The target is adenosylhomocysteine nucleosidase from Piscirickettsia.

Target sequence: MTIAILVAMEEEVQLLKEHTTGITHEINNILFHEAKIYNQDALIVQTNIGKVNAAMATTLLIERFKPSLVINTGTAGGFHQDLTIGDIIIADKVLHNDVDVTGFGYAYGQIPGLPTHFEPDEHAKIHAEITCQQANLTYYIGTIATGDSFLSTPFLIDRAKTNINNLYAGEMEAAAVAQVCFHANVPALFIRAISDIAGTDDQEKDFSANIQTASKKYTHFISEFFKQHANPLKIKL

Starting nanobody sequence: QVQLQESGGGLVQAGGSLRLSCAVSGISIEDYVMYWYRQAPGKQRELVAIIGPGDFIRYADSAKGRFTISRDNTKNTVYLQMDNLKPEDTAVYYCNAHTIFEDYWGQGTQVTVSS

Backbone model:
Amino acid sequence: MTIAILVAMEEEVQLLKEHTTGITHEINNILFHEAKIYNQDALIVQTNIGKVNAAMATTLLIERFKPSLVINTGTAGGFHQDLTIGDIIIADKVLHNDVDVTGFGYAYGQIPGLPTHFEPDEHAKIHAEITCQQANLTYYIGTIATGDSFLSTPFLIDRAKTNINNLYAGEMEAAAVAQVCFHANVPALFIRAISDIAGTDDQEKDFSANIQTASKKYTHFISEFFKQHANPLKIKL
Amino acid sequence: QVQLQESGGGLVQAGGSLRLSCAVSGISIEDYVMYWYRQAPGKQRELVAIIGPGDFIRYADSAKGRFTISRDNTKNTVYLQMDNLKPEDTAVYYCNAHTIFEDYWGQGTQVTVSS
Repeated sequence: MTIAILVAMEEEVQLLKEHTTGITHEINNILFHEAKIYNQDALIVQTNIGKVNAAMATTLLIERFKPSLVINTGTAGGFHQDLTIGDIIIADKVLHNDVDVTGFGYAYGQIPGLPTHFEPDEHAKIHAEITCQQANLTYYIGTIATGDSFLSTPFLIDRAKTNINNLYAGEMEAAAVAQVCFHANVPALFIRAISDIAGTDDQEKDFSANIQTASKKYTHFISEFFKQHANPLKIKL
Repeated sequence: QVQLQESGGGLVQAGGSLRLSCAVSGISIEDYVMYWYRQAPGKQRELVAIIGPGDFIRYADSAKGRFTISRDNTKNTVYLQMDNLKPEDTAVYYCNAHTIFEDYWGQGTQVTVSS
């Protein structure tokens, strides 16, 4: 039973690597690091940035490693007024913010033939909430929107806010991971830590300044998530 | 071997109360997320209540204000106190223990609420 943890960037993987065993697979320029977290087998995957890279990495992951759960994590831009840097977003919905086939009667973000959005595994989401509460991590549940553009211009931000209800976070991989997991019937969970707030001055500079703070938060989440499920006590009655 | 055994169901008049119990062996309930589900004839199984580690408790909208989930870790037992019962609460009630890797179900207990 293996849990796969997907992040896009080298900067996002650094703290997670303390869990690695030293065995790394490279397939099509994608790195798969074997790991063990609280005696649970894990695989840390560097997907590279963007929807195409994330989809390719997730497909290879599922075919070669057969994970029991896929957790996509990393940083994201915040879209809700209550958010501060380092807050955790647990997705209840994930959708593409750059798919628009509405002229043919589909919903915004809907790829024809697929659901209007993707949802995480409900049990994994409940465990993620419990993890955040037990670890005293500030968290919110809401929509994560995915696209191949960094959402920092007024046009892109306004488009996302106008078209997406309950939008909390924007990033560049989650819906691609979700779509592949949907096709493969693999349970998925989407967790992001806020590194910047959409629409603020110098948003790109804030992203660079806060990536380490955000990385500590989702890495802490991952460690606590595994700690809570690593060795359930058995009782004799 | 992990076993979950529900009890406490039965026939009750509308407005009445029942307390369901789920006795668990083979695992410690304090380390698991415990669920109550119900299934009426011809309908899909639906969530009723959740109790997890710490003070994590959640209720379905249909249960809020009328049902109370609790546990006794020394008896390794989960409870569902059901008050102000309505005919639409008639269903088989199931206890479930869930982790990321494990999913255990009881056999269910019938609750019937007469008008």

Every structure and binding outcome here is a computational prediction, and none comes from an experiment.

With G52A/P53G/H98Y, does the starting nanobody, our template, become less sticky toward the target?

Prediction: Yes, less sticky. In the binder's CDR3 loop, H98 hydrogen-bonds to target H123, whereas Y98 rests against target H123 and H127 without that bond. In CDR2, A52 moves against target I130, while G53 trades the proline's contact with I130 for a backbone hydrogen bond to target Q134. The losses may outweigh the gains, but no single edit can be blamed.

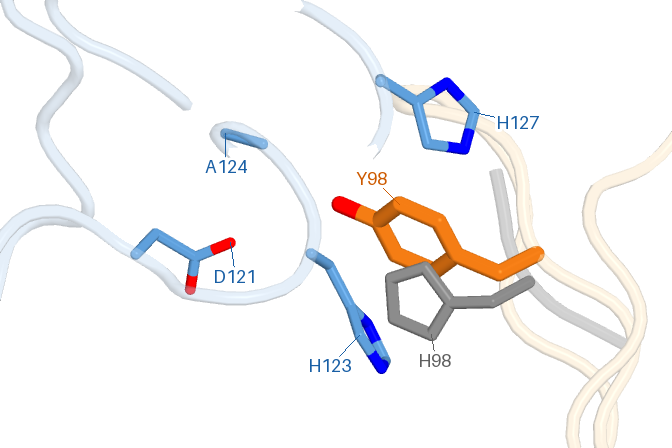
H98Y beside target H123 and H127, with the old side chain gray, the new one orange and target residues blue. Here and below, any dashes link polar atoms that lie close in one sampled model; the discussion ignores those that don't recur across predictions.

What verdict would you give G26Y/F56S for binding the target?

Prediction: Very unfavourable; binding drops sharply. The template's F56, in CDR2, lies across target I126, E129, I130 and Q133 on a helix, while its G26 only grazes target I235. The mutant has no reliable modelled placement, but a small, polar serine would plausibly leave bare the surface that the ring covers.

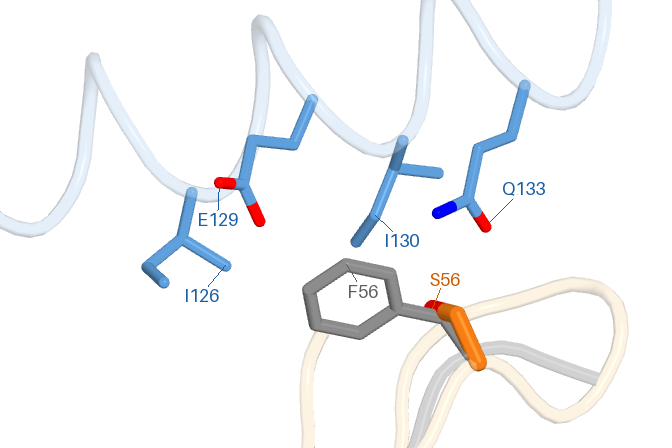
F56S laid onto the template's pose, with target I126, E129, I130 and Q133.

Is G52H/F56W/F101M deleterious to binding of the target?

Prediction: Yes, severely. These edits enlarge binder positions 52 and 56, both near target I130, and remove the CDR3 ring that sits against target M1, I3 and Q40. Crowding along the helix is one possible cause, though no dependable complex emerges to show it.

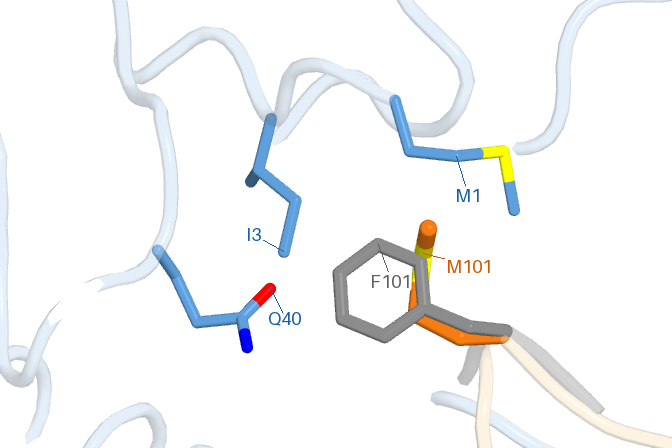
F101M overlaid on the template's pose, near target M1, I3 and Q40.

Does P53S/H98Y make the binder less sticky?

Prediction: Yes, much less sticky. Binder S53 hydrogen-bonds to target Q134 in place of the proline's packing against target I130. Binder Y98 gives up the hydrogen bond to target H123, although it touches both H123 and H127 and forms a backbone hydrogen bond with the latter. Binder F101 also leaves target M1 and picks up F226 and H229. These exchanges do not readily explain so large a drop.

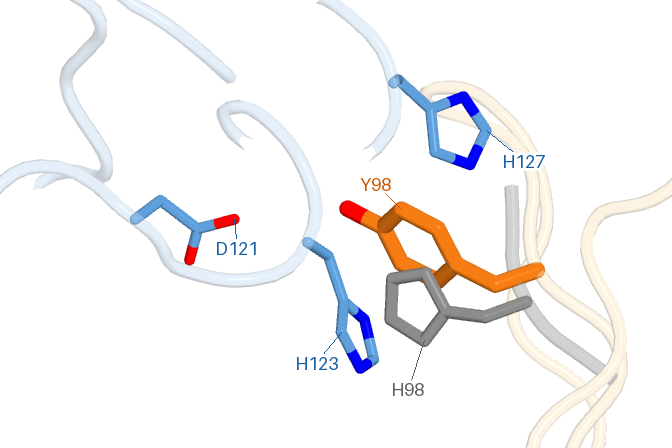
H98Y with target D121, H123 and H127.

What is your verdict on S28D/I50N?

Prediction: Strongly unfavourable; binding goes far down. In the template, S28 in CDR1 skims target K234 and I235, and I50 in CDR2 leans on target I126. Asparagine is a poor partner for a greasy isoleucine, which may be the trouble, but the mutant's position on the target is too uncertain to tell.

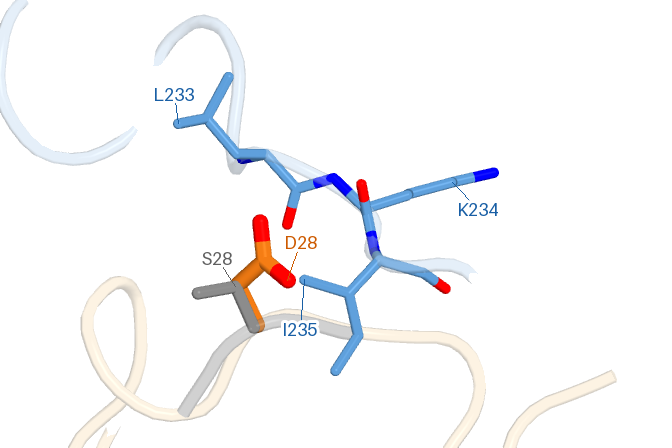
S28D laid onto the template's pose, beside target L233, K234 and I235.

Is S28T/D55G harmful to binding?

Prediction: No, it is about neutral, and the template stays. Binder T28 brushes target I235 and L237, much as the serine brushes K234 and I235. Binder position 55 makes no lasting contact before or after, and a new contact between binder F101 and target S68 brings no evident benefit. Both edits probably lie too far toward the rim to matter much.

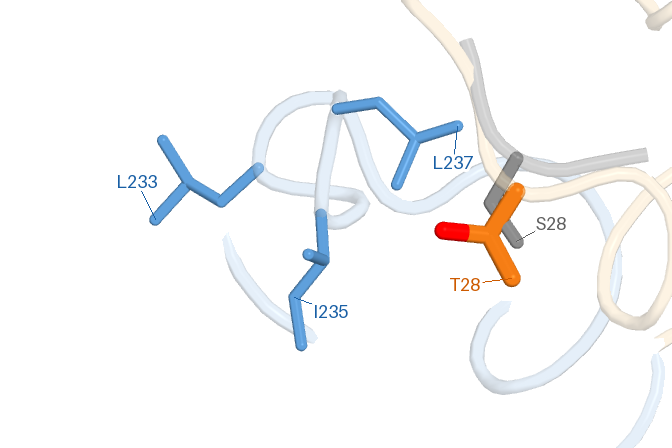
S28T near target L233, I235 and L237.

With I27Y/F56M/T99S, does the binder lose stickiness?

Prediction: Yes, a great deal. The template's I27 and T99 make only glancing contact with target I235 and H127, respectively, while its F56 covers a broad patch of helix. Methionine is hydrophobic but flexible, and may be a poor substitute for a flat ring. Without a trustworthy model of the bound mutant, that remains an inference.

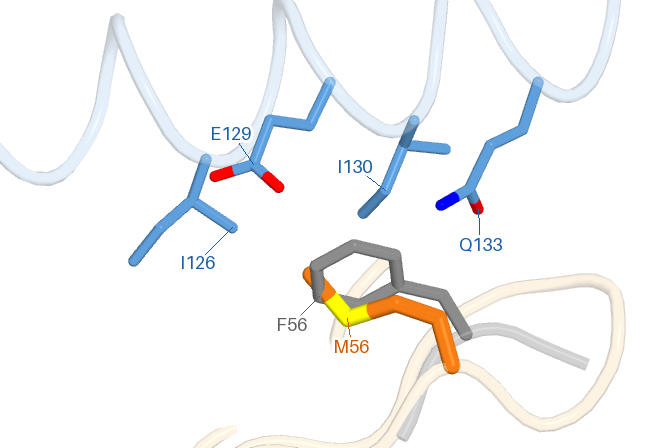
F56M with target I126, E129, I130 and Q133.

How would you judge D31L/G52P/G54A for binding?

Prediction: Very unfavourable; binding falls steeply. The template's D31 has no stable partner, and its G52 and G54 just reach target I130 and Q134, so lost contacts explain little. The mutant finds no convincing fit, perhaps because replacing both glycines, one with rigid proline, distorts the CDR2 turn.

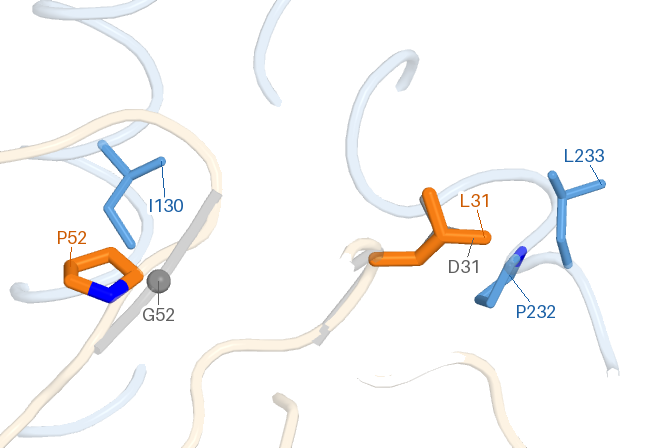
D31L/G52P overlaid on the template's pose, with target I130, P232 and L233.

Is S28E/Y35F/G54V deleterious to binding?

Prediction: Yes, deleterious. Binder E28 loses the serine's faint contact with target K234 and I235. Yet binder F35 keeps the tyrosine's contact with target H123 and adds I126, and binder V54 presses more closely on target Q134 than glycine does. The contacts offer no clear explanation, and the starting design remains the template.

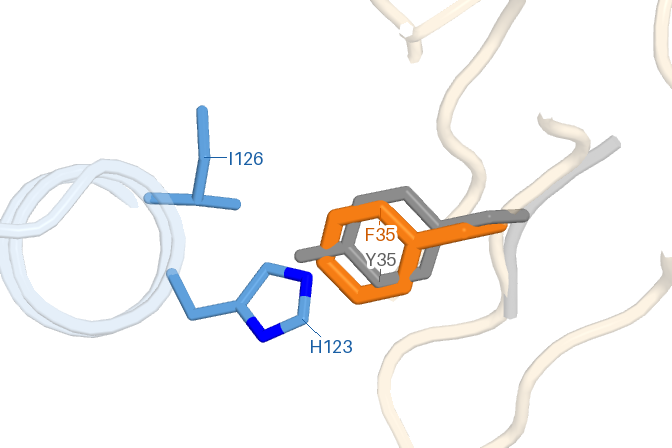
Y35F beside target H123 and I126.

Does V33D/F101V leave the binder less sticky toward the target?

Prediction: No, it becomes stickier, and this mutant is the new template. In CDR1, V33 simply rests against target H127 and I130. D33 keeps the I130 contact and hydrogen-bonds to target H127 and Q228, both suitable donors for a carboxylate. Binder V101 retains target M1 and Q40 and swaps I3 for H229.

The whole binder also shifts, gaining hydrogen bonds from its D31 backbone to target Q228, from framework Y37 to target E122, and from N96 to target H123. This richer polar network is a likely source of the gain, although the two edits cannot be separated.

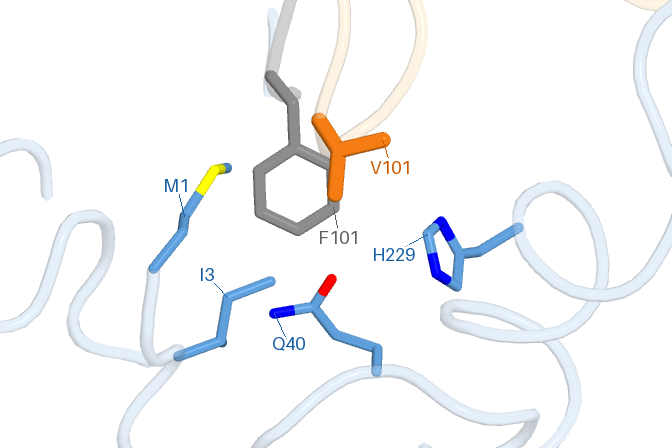
F101V among target M1, I3, Q40 and H229.

What verdict does P53G/V101F earn on this template?

Prediction: Unfavourable; binding goes down. Binder P53 sits against target I130, whereas G53 only grazes I130 and Q134. Restoring binder F101 keeps target Q40 and exchanges M1 and H229 for I3, F226 and A230. Meanwhile, binder D31 loses its backbone bond to target Q228, and binder I100 parts from target H229. The ring's new contacts apparently fail to repay these losses.

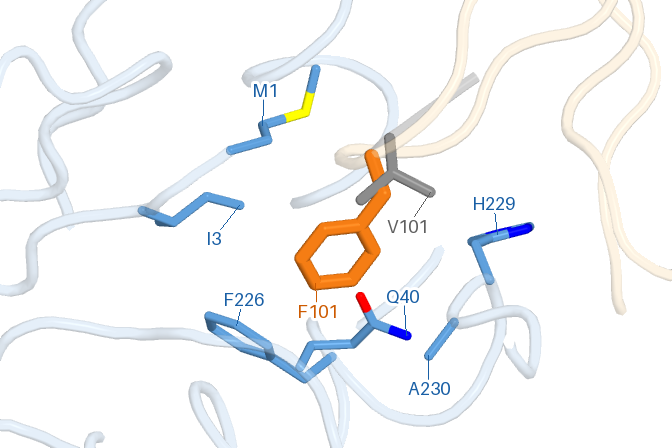
V101F with target I3, Q40, F226, H229 and A230.

Is D33Q/F56N detrimental to binding?

Prediction: Yes, highly detrimental, and the mutant cannot be placed with any certainty. Glutamine is longer than the template's D33 and uncharged, which could upset the bonds to target H127 and Q228. At binder position 56, a small amide replaces the ring covering target E129, I130 and Q133. Either change could be costly.

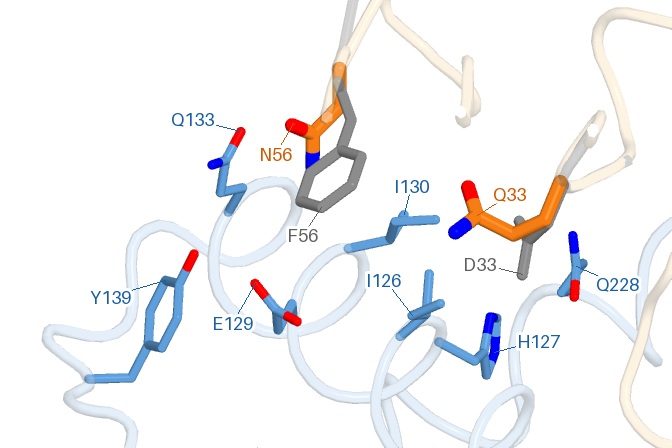
D33Q/F56N laid onto the template's pose, with target H127, E129, I130, Q133 and Q228.

How would you rate D33A/G52R/P53S for binding the target?

Prediction: Strongly unfavourable; binding plunges. Alanine cannot make the side-chain bonds that binder D33 forms with target H127 and Q228. Next to target I130, a bulky, charged arginine replaces binder G52 and a serine replaces the close-fitting P53. All are plausible liabilities, but there is no credible bound structure to distinguish them.

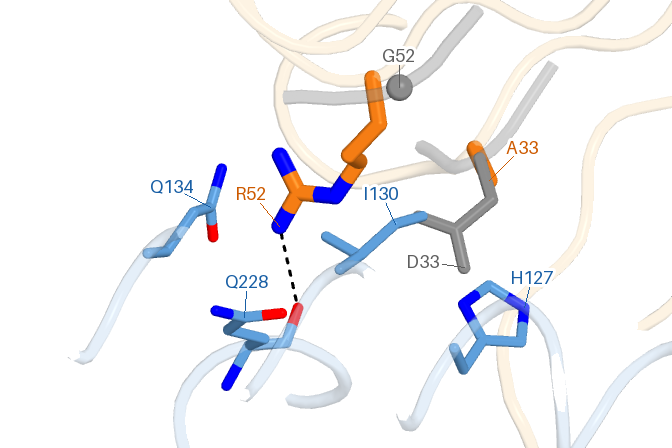
D33A/G52R with target H127, I130, Q134 and Q228.

With G52M/F56Y/R58S, is binding harmed?

Prediction: Yes, badly. Serine cannot maintain the salt bridge between binder R58 and target E129. Methionine adds bulk where binder G52 approaches target I130, and tyrosine adds a hydroxyl to the ring lying on the same helix. The mutant's binding geometry is unresolved, so lost charge pairing and crowding are only candidate causes.

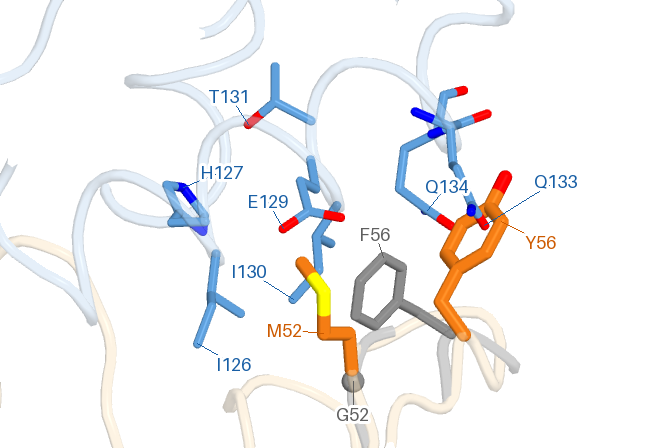
G52M/F56Y overlaid on the template's pose, with target I126, E129, I130, Q133 and Q134.

Does the binder become less sticky with P53G/H98Y?

Prediction: No, it becomes stickier, and both edits join the template. Binder Y98 exchanges the histidine's hydrogen bond to target H123 for packing across H123 and H127. Binder G53 has only light contact with target I130 and Q134, where proline sits firmly on I130, and binder T99 loses touch with target Q228.

The larger ring may suit this pair of target histidines, but it makes similar contacts in the unsuccessful G52A/P53G/H98Y mutant. The surroundings probably matter, perhaps through the shifted pose that comes with V33D/F101V.

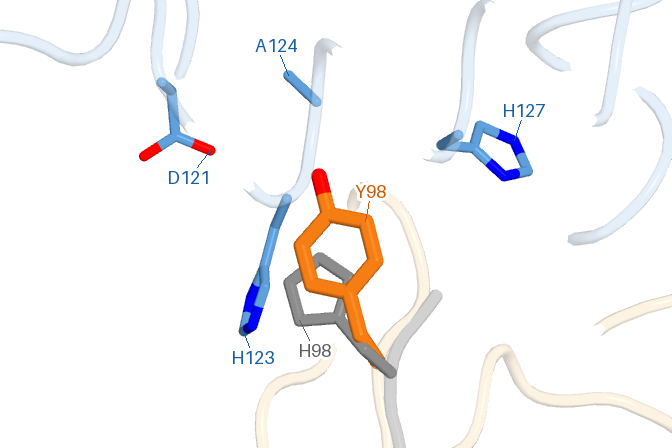
H98Y beside target D121, H123, A124 and H127.

What verdict would you give G52A/V101F/D103N?

Prediction: Favourable; binding goes up, and this mutant becomes the template. Binder V101 has been left contacting just target Q40, while F101 reaches I3, Q40, F226 and H229, a partly hydrophobic patch suited to an aromatic ring. Binder A52 and N103, like their predecessors, only brush target I130 and H123, respectively.

Away from the edits, binder G26 and S28 form backbone-to-backbone hydrogen bonds with target I235 and L233, and S28 also nestles against L233. That pairing and the fuller packing may both contribute. G52A and V101F each appear in an earlier losing mutant, so neither can be called helpful on its own.

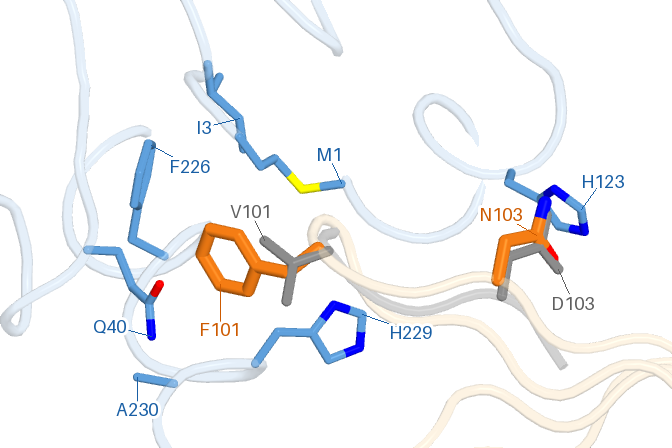
V101F/D103N with target I3, Q40, H123, F226 and H229.

Is G26H/F56H/Y98K deleterious to binding of the target?

Prediction: Yes, severely, and the template is kept. Its G26 pairs with the backbone of target I235, its F56 covers target I126, I130 and Q133, and its Y98 lies against target H123 and H229. The mutant has no reliable docked arrangement. Restricting the glycine's backbone and replacing both rings with more polar side chains could disturb all of these sites.

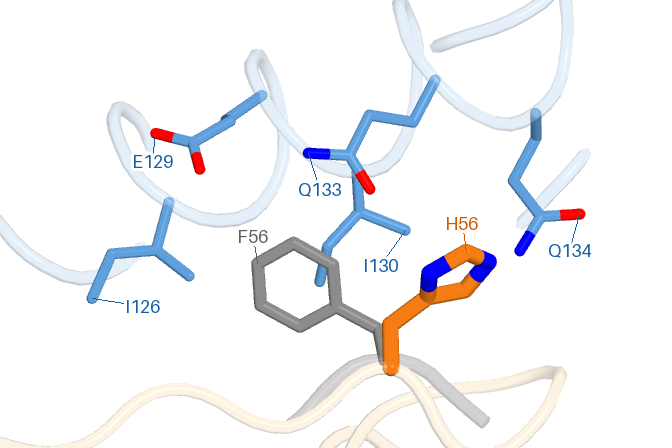
F56H laid onto the template's pose, with target I126, E129, I130 and Q133.

The best design overall is the starting nanobody with V33D/G52A/P53G/H98Y/D103N, position 101 having gone to valine and back to phenylalanine. It is predicted to bind far better than the start, with a confidently modelled interface.

Final sequence: QVQLQESGGGLVQAGGSLRLSCAVSGISIEDYDMYWYRQAPGKQRELVAIIAGGDFIRYADSAKGRFTISRDNTKNTVYLQMDNLKPEDTAVYYCNAYTIFENYWGQGTQVTVSS

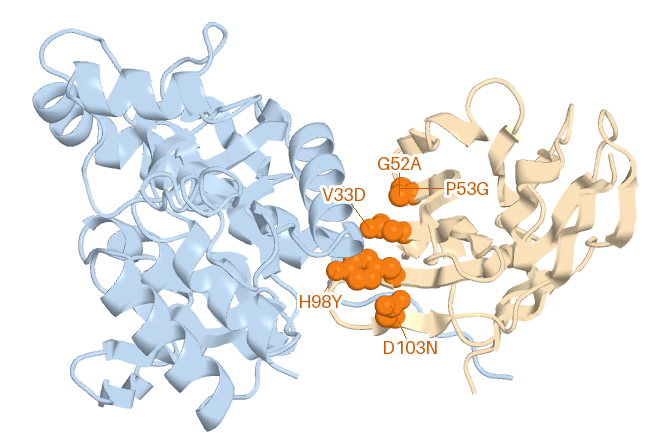
The whole final complex, with the target pale blue, the binder pale orange and side chains that differ from the start as orange spheres.

Against this target, the predictions favor hydrophobic cover for the helix bearing I126 and I130, supplied by binder Y35, I50 and F56, with a positive R58 alongside to pair with target E129. They also favor polar partners for the target's histidines. In the final model, binder D33 hydrogen-bonds to target H127 and H229, binder Y37 to target E122 and H123, and binder N96 to target H123.

In CDR3, large aromatic or hydrophobic side chains carry the modelled packing: Y98 against target H123 and H229, and I100 and F101 on the patch around target I3 and F226. The target's C-terminal loop is held by backbone pairing with binder G26 and S28, and by a salt bridge from binder E102 to target K234. Binder positions 52 to 54 stay small, with the G53 backbone bonding to target Q134.

The predictions argue against bulk in that CDR2 turn, against giving up D33 once it is present, and against replacing F56. Every mutant lacking that phenylalanine fares far worse, though each carries other edits too. Choices at binder positions 52, 53, 98 and 101 appear to depend on one another and on the pose, so an edit that loses in one combination can be worth trying in another.